# Changing an antibody Fv against PatD

The target is heterocyst frequency control protein PatD, from an unclassified Limnothrix.

Target sequence: MQSPDSISENASNSEKAALGSLEPADNGSLSDQGYEKLRLTLECFELRLQAATQPPADLNEVLADLRVAVTGLAEGSGLEQSLQVEIYKQLRLLETDWAFLRMARQPATFAQRRSTMQERLKLLQSYCAHGQTLAAGEGAIAPD

Starting Fv, numbered sequentially along each chain: VH: EVQLQQSGTVLARPGASVKMSCEASGYVLSRSYFHWVKQRPGQGLEWIGAINLARGSTSYIQKFKGKAKLTAVTSTTSVYMELSSLTNEDSAVYYCTLWSRRSNLQYWGQGTLVTVSA VL: EIVLTQSPVTLSVTPGDSVSLSCRASRDLIKFVHWFQQTSHESPRLLIKYATRLVSGIPSRFSGSGSGTDFTLSINSVETEDFGMYFCQQPDKDPRTFGGGTKLEIK

A model of the two together, with the target as the first chain:
Amino acid sequence: MQSPDSISENASNSEKAALGSLEPADNGSLSDQGYEKLRLTLECFELRLQAATQPPADLNEVLADLRVAVTGLAEGSGLEQSLQVEIYKQLRLLETDWAFLRMARQPATFAQRRSTMQERLKLLQSYCAHGQTLAAGEGAIAPD
Amino acid sequence: EVQLQQSGTVLARPGASVKMSCEASGYVLSRSYFHWVKQRPGQGLEWIGAINLARGSTSYIQKFKGKAKLTAVTSTTSVYMELSSLTNEDSAVYYCTLWSRRSNLQYWGQGTLVTVSA
Amino acid sequence: EIVLTQSPVTLSVTPGDSVSLSCRASRDLIKFVHWFQQTSHESPRLLIKYATRLVSGIPSRFSGSGSGTDFTLSINSVETEDFGMYFCQQPDKDPRTFGGGTKLEIK
């Protein structure tokens, strides 16, 4: 069950509409690594964030990699597709969290915003684990 | 479980073209990417490019743009690579490969040997 | 293009020795490195995925370590079937690139 979806609905409606088809982007072959790449990228982001007392500059590249990774997931159907839409929504919220973190001027504000991001990262990793289970064991279809 | 079957050995003359195939059997998603890898005798592995089975979209390393052409036939889960303007440098084994998101394993074809000689 | 540099180029050992093979990347790959083994006359096979994860069915004497730009494949107590070529690959960004390989040969 997701907790923080209320804030993102208003902020991301135009972006959600633009990306509502969840069509796979043709950004080369990165989609073949699927949920494992997304999970490992999120884990890396979490580790770098956990150690930070200031927004690490290198996390901008990790966020760009996450965007590419999520487009590689958009090949599922049914329950997997519904999960992928939720993953995409949470990644957009994570980008917003990152923007707020970079605006924090006081240590207490930074720590609070870091905690918000850490909770979202844990949620995203759990969604990736669920997606891998769906992809590995559910009725993914033989080549058509 | 995926198996990749590649076409047989080719003997070609310089300047000619060759077209080789890779047919997948077993469980393959229609939007899967097939990759092609070159290995000259005693040499390392060199990535050529990839093609999406269903969309036909391609990606190539710069060295092989204009040299290699990848195509796909979704109904037979087959991909093809055509090499043009062959030289002795093109003598190699060419592998097709596939990463399965379902198994998180990489499957390799048995390779196609191309020998270019006058 | 991401460059992977493997060292040494050749490593001569006696069965029972323990060895480490190096793969260095031209940019931060996090853990997005795979390791392959190629014995003579066969297609490469996947040993280690994402730097450290041993593939099911691969002997436990193989292990992977590292993150960022420096990665290591270790073989504890080399056996006779282990001689051959070893390659690292970055599966992260196109063009997908391989290292030049390390030949593990009997001394």

Every structure and effect on binding described here comes from computation rather than experiment.

## Step 1: heavy V28->M, heavy R101->N, light D92->E

Built from the starting design, this variant is predicted to be a far weaker binder. Heavy R101, in CDR-H3, originally forms a salt bridge with target E75 and lies against target D32, Q33 and G34. Light D92 pairs with target K37, while heavy V28 only grazes the target's C-terminal tail.

The variant cannot be placed reliably on the target, so its contacts are unknown and no single change can be blamed. The starting design stays.

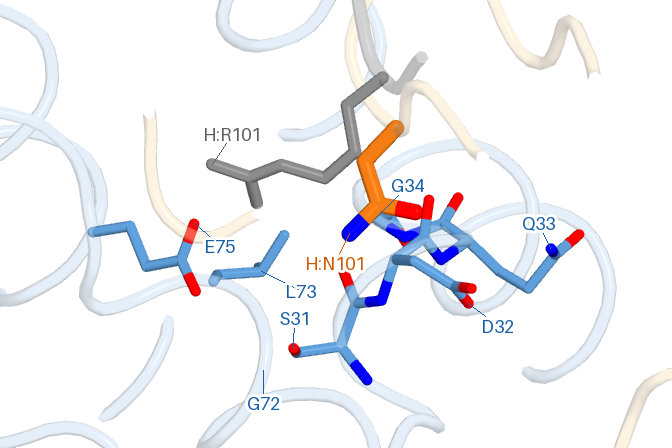
Heavy R101->N, overlaid on the earlier pose, with the old side chain gray, the new one orange, and target residues including D32, Q33 and E75 blue. Each close-up shows one of several predicted models, with close polar atoms joined by dashes; the text goes by what most predictions agree on, which may be fewer bonds.

## Step 2: heavy Y27->F, light I30->L

This variant is expected to bind about as well as the starting design. Without its hydroxyl, heavy residue 27 no longer rests on target A140. Light L30 keeps the isoleucine's contact with target C44 and also reaches target R48. A small loss and a small gain may cancel, and neither change is kept.

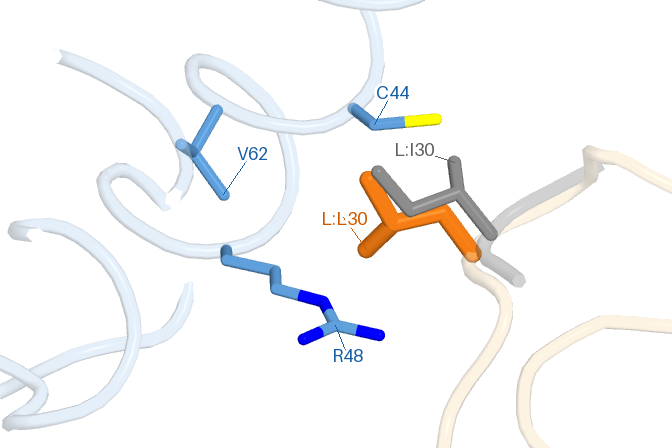
Light I30->L beside target C44, R48 and V62.

## Step 3: heavy R31->F, heavy W99->T

The prediction for this pair is reduced binding. Heavy F31 leans on target E75, as the arginine does. Heavy T99 still touches target D32, but lacks the tryptophan's hydrogen bond to that residue's backbone and its contact with target Q33. Threonine covers much less surface than an indole ring, a plausible cause, though the two changes are not separated. Both are dropped.

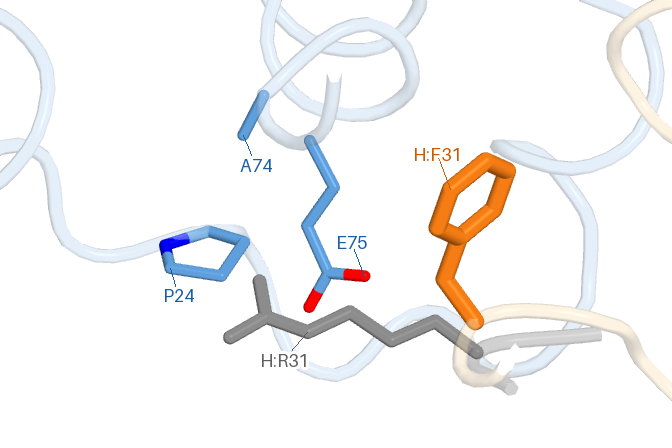
Heavy R31->F near target P24, A74 and E75.

## Step 4: heavy G26->E, light R27->K

Modelled with the target, this variant seems no different as a binder. Heavy position 26 makes no lasting contact with either side chain. Light K27 keeps the positive charge but loses the arginine's salt bridge to target E61, which suggests that this bridge contributes little here. The starting design remains the best so far.

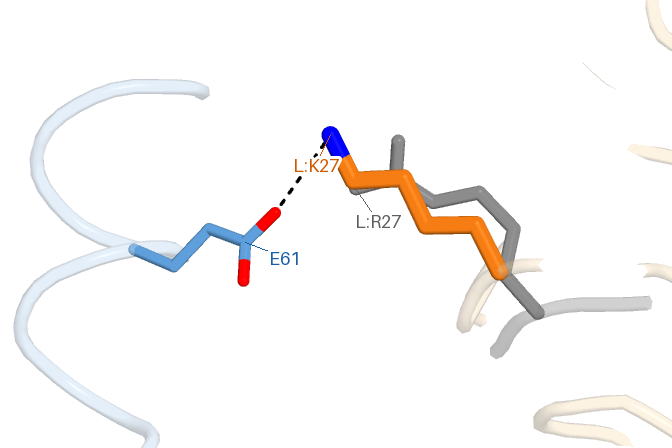
Light R27->K with target E61.

## Step 5: light P91->T

This variant of the starting design is the stronger predicted binder. Light P91, in CDR-L3, only brushes target L30 and Q33. Threonine hydrogen-bonds to target Q33 through both its side chain and its backbone.

Proline has neither a hydroxyl nor a backbone NH, so threonine probably suits the glutamine's polar amide better. The gain comes even though light Y50 loses its own hydrogen bond to target Q33. Light T91 is carried forward.

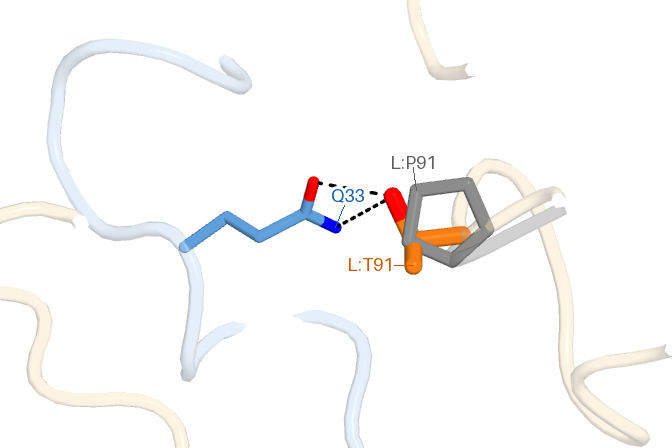
Light P91->T beside target Q33.

## Step 6: heavy H35->Y, heavy R101->T, light F32->Y

This variant is expected to bind far worse than the best design so far. Heavy Y35 keeps a hydrogen bond to target D32 and adds one to the backbone of target S29. Light Y32 trades contact with target L40 for a hydrogen bond to target T41. Heavy T101 loses the arginine's links to target G72 and E75.

The pose shifts, and heavy Y33 and light D94 lose hydrogen bonds to the target backbone at G28 and S29. The larger tyrosines may make their new bonds at the expense of the overall fit. Nothing is kept.

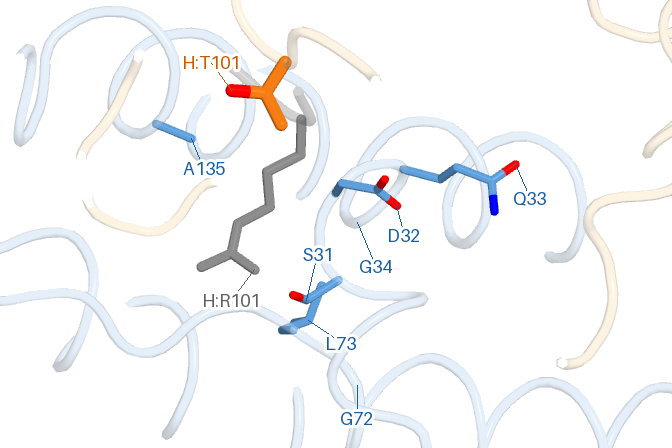
Heavy R101->T among target residues including D32, Q33 and G72.

## Step 7: heavy S30->E, heavy W99->N, light F32->L

Here the prediction is weaker binding. Heavy E30 reaches target I141, and light L32 retains the contacts with target K37 and L40 while adding target Q33. Heavy N99, however, hardly meets target D32, where tryptophan covers both it and target Q33. The pose moves, and heavy Y33 leaves target G28 and S29.

As in step 3, a smaller residue at heavy 99 accompanies a setback, suggesting that the large ring matters. These changes are discarded.

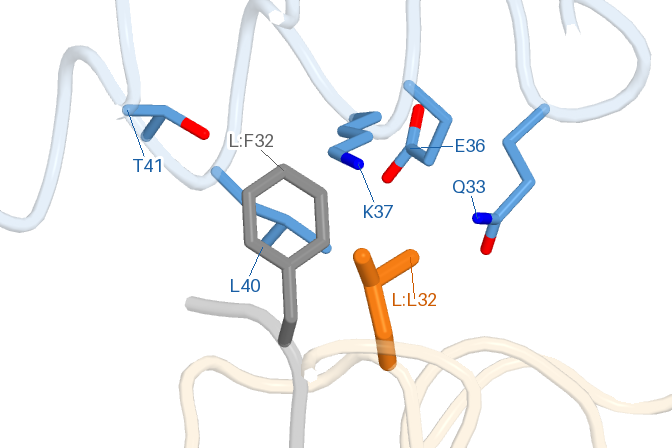
Light F32->L with target Q33, E36, K37, L40 and T41.

## Step 8: heavy S57->T, heavy R101->S

In the modelled complex, this variant seems to bind as well as the best design so far. Heavy position 57 has no stable target contact before or after. Heavy S101 gives up the salt bridge to target E75 and the hydrogen bonds to target G72 and Q132.

The arginine thus appears dispensable despite its many contacts, and its removal alone is unlikely to explain steps 1 and 6. Neither change is adopted here.

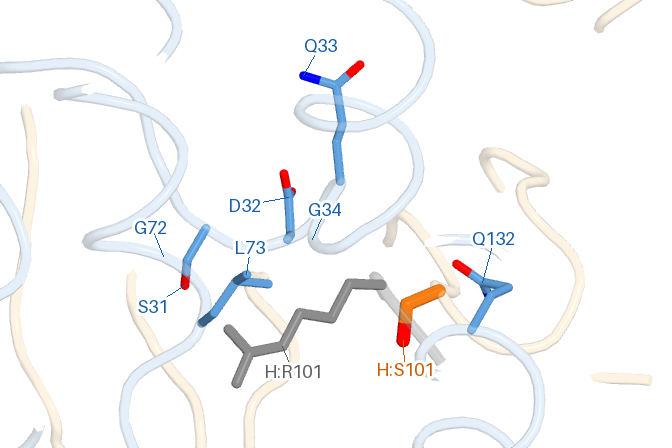
Heavy R101->S near target D32, Q33, G72 and Q132.

## Step 9: heavy N104->Q, light I30->L

Built from the best design so far, this variant is predicted to bind more strongly. Glutamine is one methylene longer than asparagine, and heavy Q104 hydrogen-bonds to the backbone of target Q33 instead of to target Q132, while staying against target E36. Light L30 keeps target T41 and C44 and adds a hydrophobic contact with target V62.

The same leucine brings no net gain in step 2, which points toward the glutamine, although the surrounding sequence differs. Both changes are carried forward.

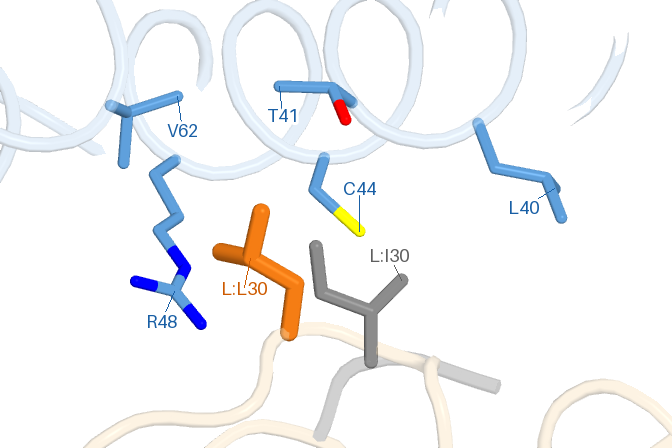
Light I30->L among target L40, T41, C44, R48 and V62.

## Step 10: heavy Y27->S, heavy R31->E, light D92->V

This variant is expected to bind less well. Heavy S27 loses the tyrosine's contact with target A140 and its hydrogen bond to the backbone of target E138. Heavy E31 makes no lasting contact and brings negative charge to a position near target E75.

Light V92 keeps its backbone hydrogen bond to target K37 but cannot form the salt bridge, and neighbouring light K93 loses its bridge to target D65. Any of these effects could contribute, and all the changes are dropped.

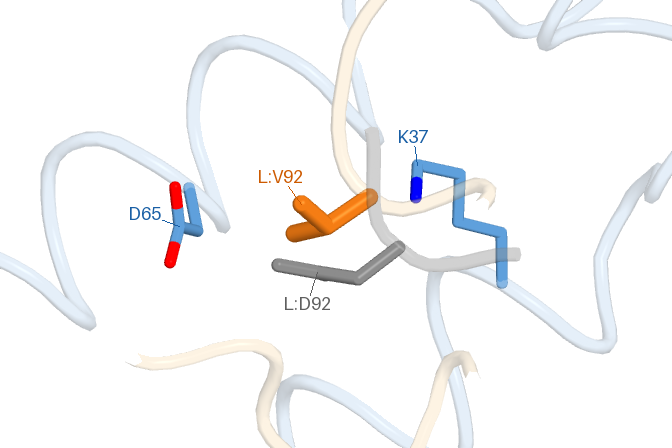
Light D92->V with target K37 and D65.

## Step 11: heavy S57->E, light R96->Y

The prediction is essentially unchanged binding. Heavy E57 loses the hydrogen bond that serine now makes to target D26. Light R96 hydrogen-bonds to target S29 and forms a salt bridge with target D32, whereas tyrosine lies against target L30 and D32 and hydrogen-bonds to the latter. Contact from the ring may compensate for the lost charge pair. The best design so far stands.

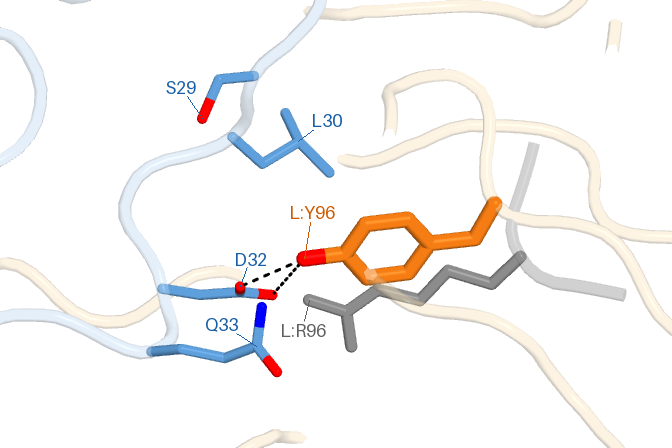
Light R96->Y beside target S29, L30, D32 and Q33.

## Step 12: light R96->Y

Modelled on its own, this change seems to leave binding as it is. Tyrosine again replaces the arginine's bonds with ring contacts to target L30 and D32, this time hydrogen-bonding to both target D32 and Q33. The position appears to accept either long, hydrogen-bonding side chain, so step 11 probably hides no large opposing effects. Light R96 stays.

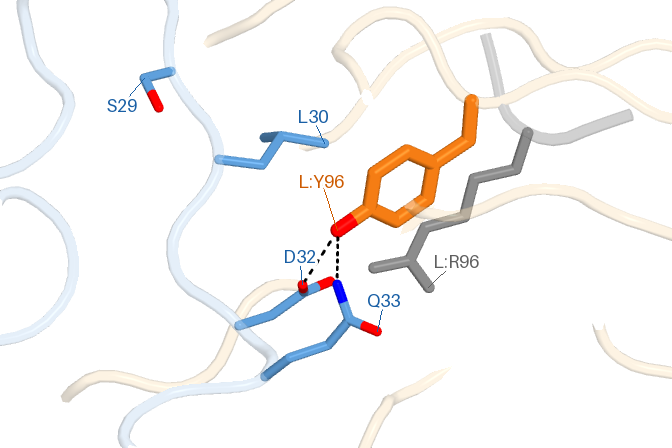
Light R96->Y as a lone change, with target S29, L30, D32 and Q33.

## Step 13: heavy R101->S, light D92->N, light K93->R

This variant is a stronger predicted binder than the best design so far. Light N92 gives up the salt bridge to target K37 but keeps its backbone hydrogen bond, and it removes a negative charge close to target D65. Light R93 preserves the bridge to target D65 and also reaches target V68.

Heavy S101 retains only the contact with target D32, while heavy S30 and R31 gain contacts with target E138. Since this serine brings no gain in step 8, relieved repulsion and added contact in CDR-L3 are plausible explanations, though neither is isolated. All three changes are kept.

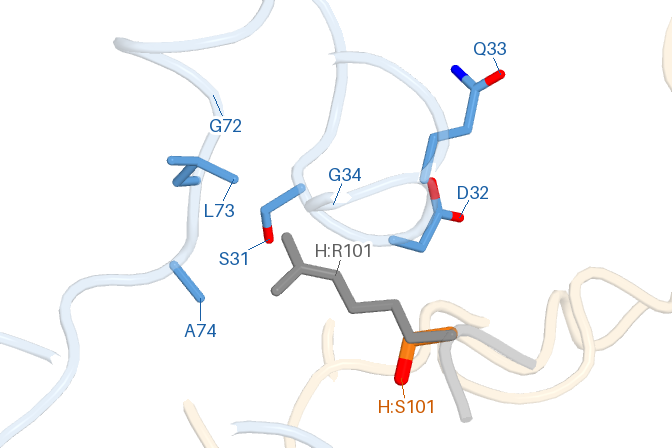
Heavy R101->S among target residues including S31, D32, G72 and A74.

## Step 14: heavy Q104->N, light N92->R, light D94->N

This variant is expected to bind more weakly. The shorter heavy N104 still meets target E36, but loses the glutamine's contact with target Q33 and its hydrogen bond, by now made to the backbone of target D32. Light R92 gains a salt bridge to target D65, and light N94 moves from target G28 and S29 to target L30.

The result fits the preference for glutamine suggested by step 9, although the light chain changes may also carry a cost. None is kept.

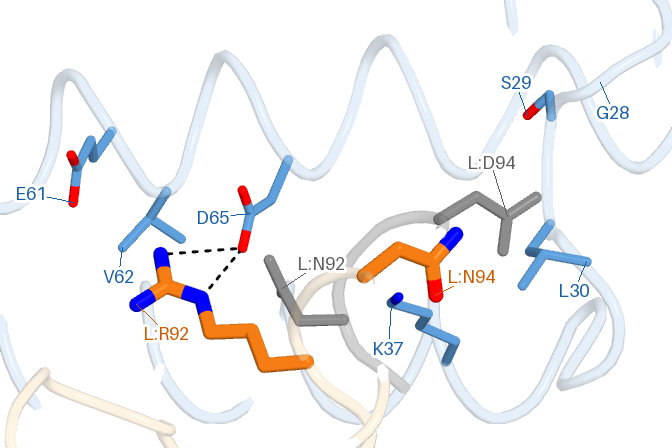
Light D94->N and N92->R with target residues including G28, S29, L30, K37 and D65.

## The final design and what the predictions favor

The best design overall comes from step 13 and is predicted to bind far better than the start. It carries heavy R101->S and N104->Q, with light I30->L, P91->T, D92->N and K93->R.

Final sequence: VH: EVQLQQSGTVLARPGASVKMSCEASGYVLSRSYFHWVKQRPGQGLEWIGAINLARGSTSYIQKFKGKAKLTAVTSTTSVYMELSSLTNEDSAVYYCTLWSSRSQLQYWGQGTLVTVSA VL: EIVLTQSPVTLSVTPGDSVSLSCRASRDLLKFVHWFQQTSHESPRLLIKYATRLVSGIPSRFSGSGSGTDFTLSINSVETEDFGMYFCQQTNRDPRTFGGGTKLEIK

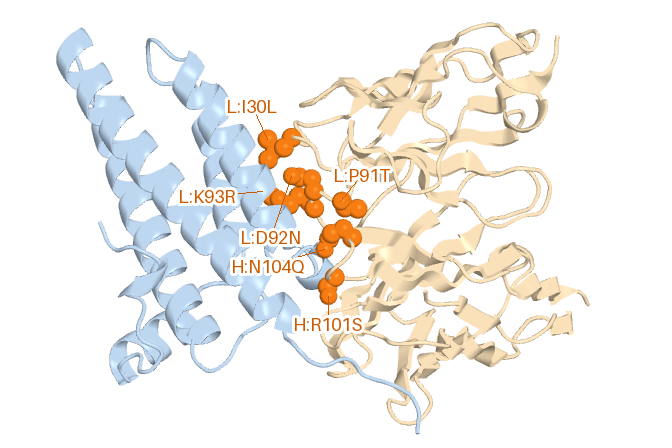
The final complex, with the target pale blue, the binder pale orange and side chains that differ from the start as orange spheres.

The predictions favor a binder that surrounds target D32 and Q33 with hydrogen-bonding groups and a large aromatic ring. Light T91 has the clearest support, as an isolated change. Heavy W99 and Q104 are supported by combined changes, heavy H35 also bonds to target D32, and light 96 accepts arginine or tyrosine.

Along the target helices, the favored design places hydrophobic light F32 against target K37 and L40, and light L30 against target C44 and V62. Near target D65, it pairs a neutral amide at light 92 with arginine at light 93. Heavy residues 27 to 31 hold the target's tail, with heavy Y27 on target A140, while heavy 101 can be as small as serine.

The predictions argue against shrinking heavy W99 or Q104 and, more tentatively, against replacing light F32, enlarging heavy H35, or combining a small heavy 27 with an acidic heavy 31. Each caution rests on changes made together. An added hydrogen bond or salt bridge does not reliably improve predicted binding when the fit around target G28 to Q33 is disturbed.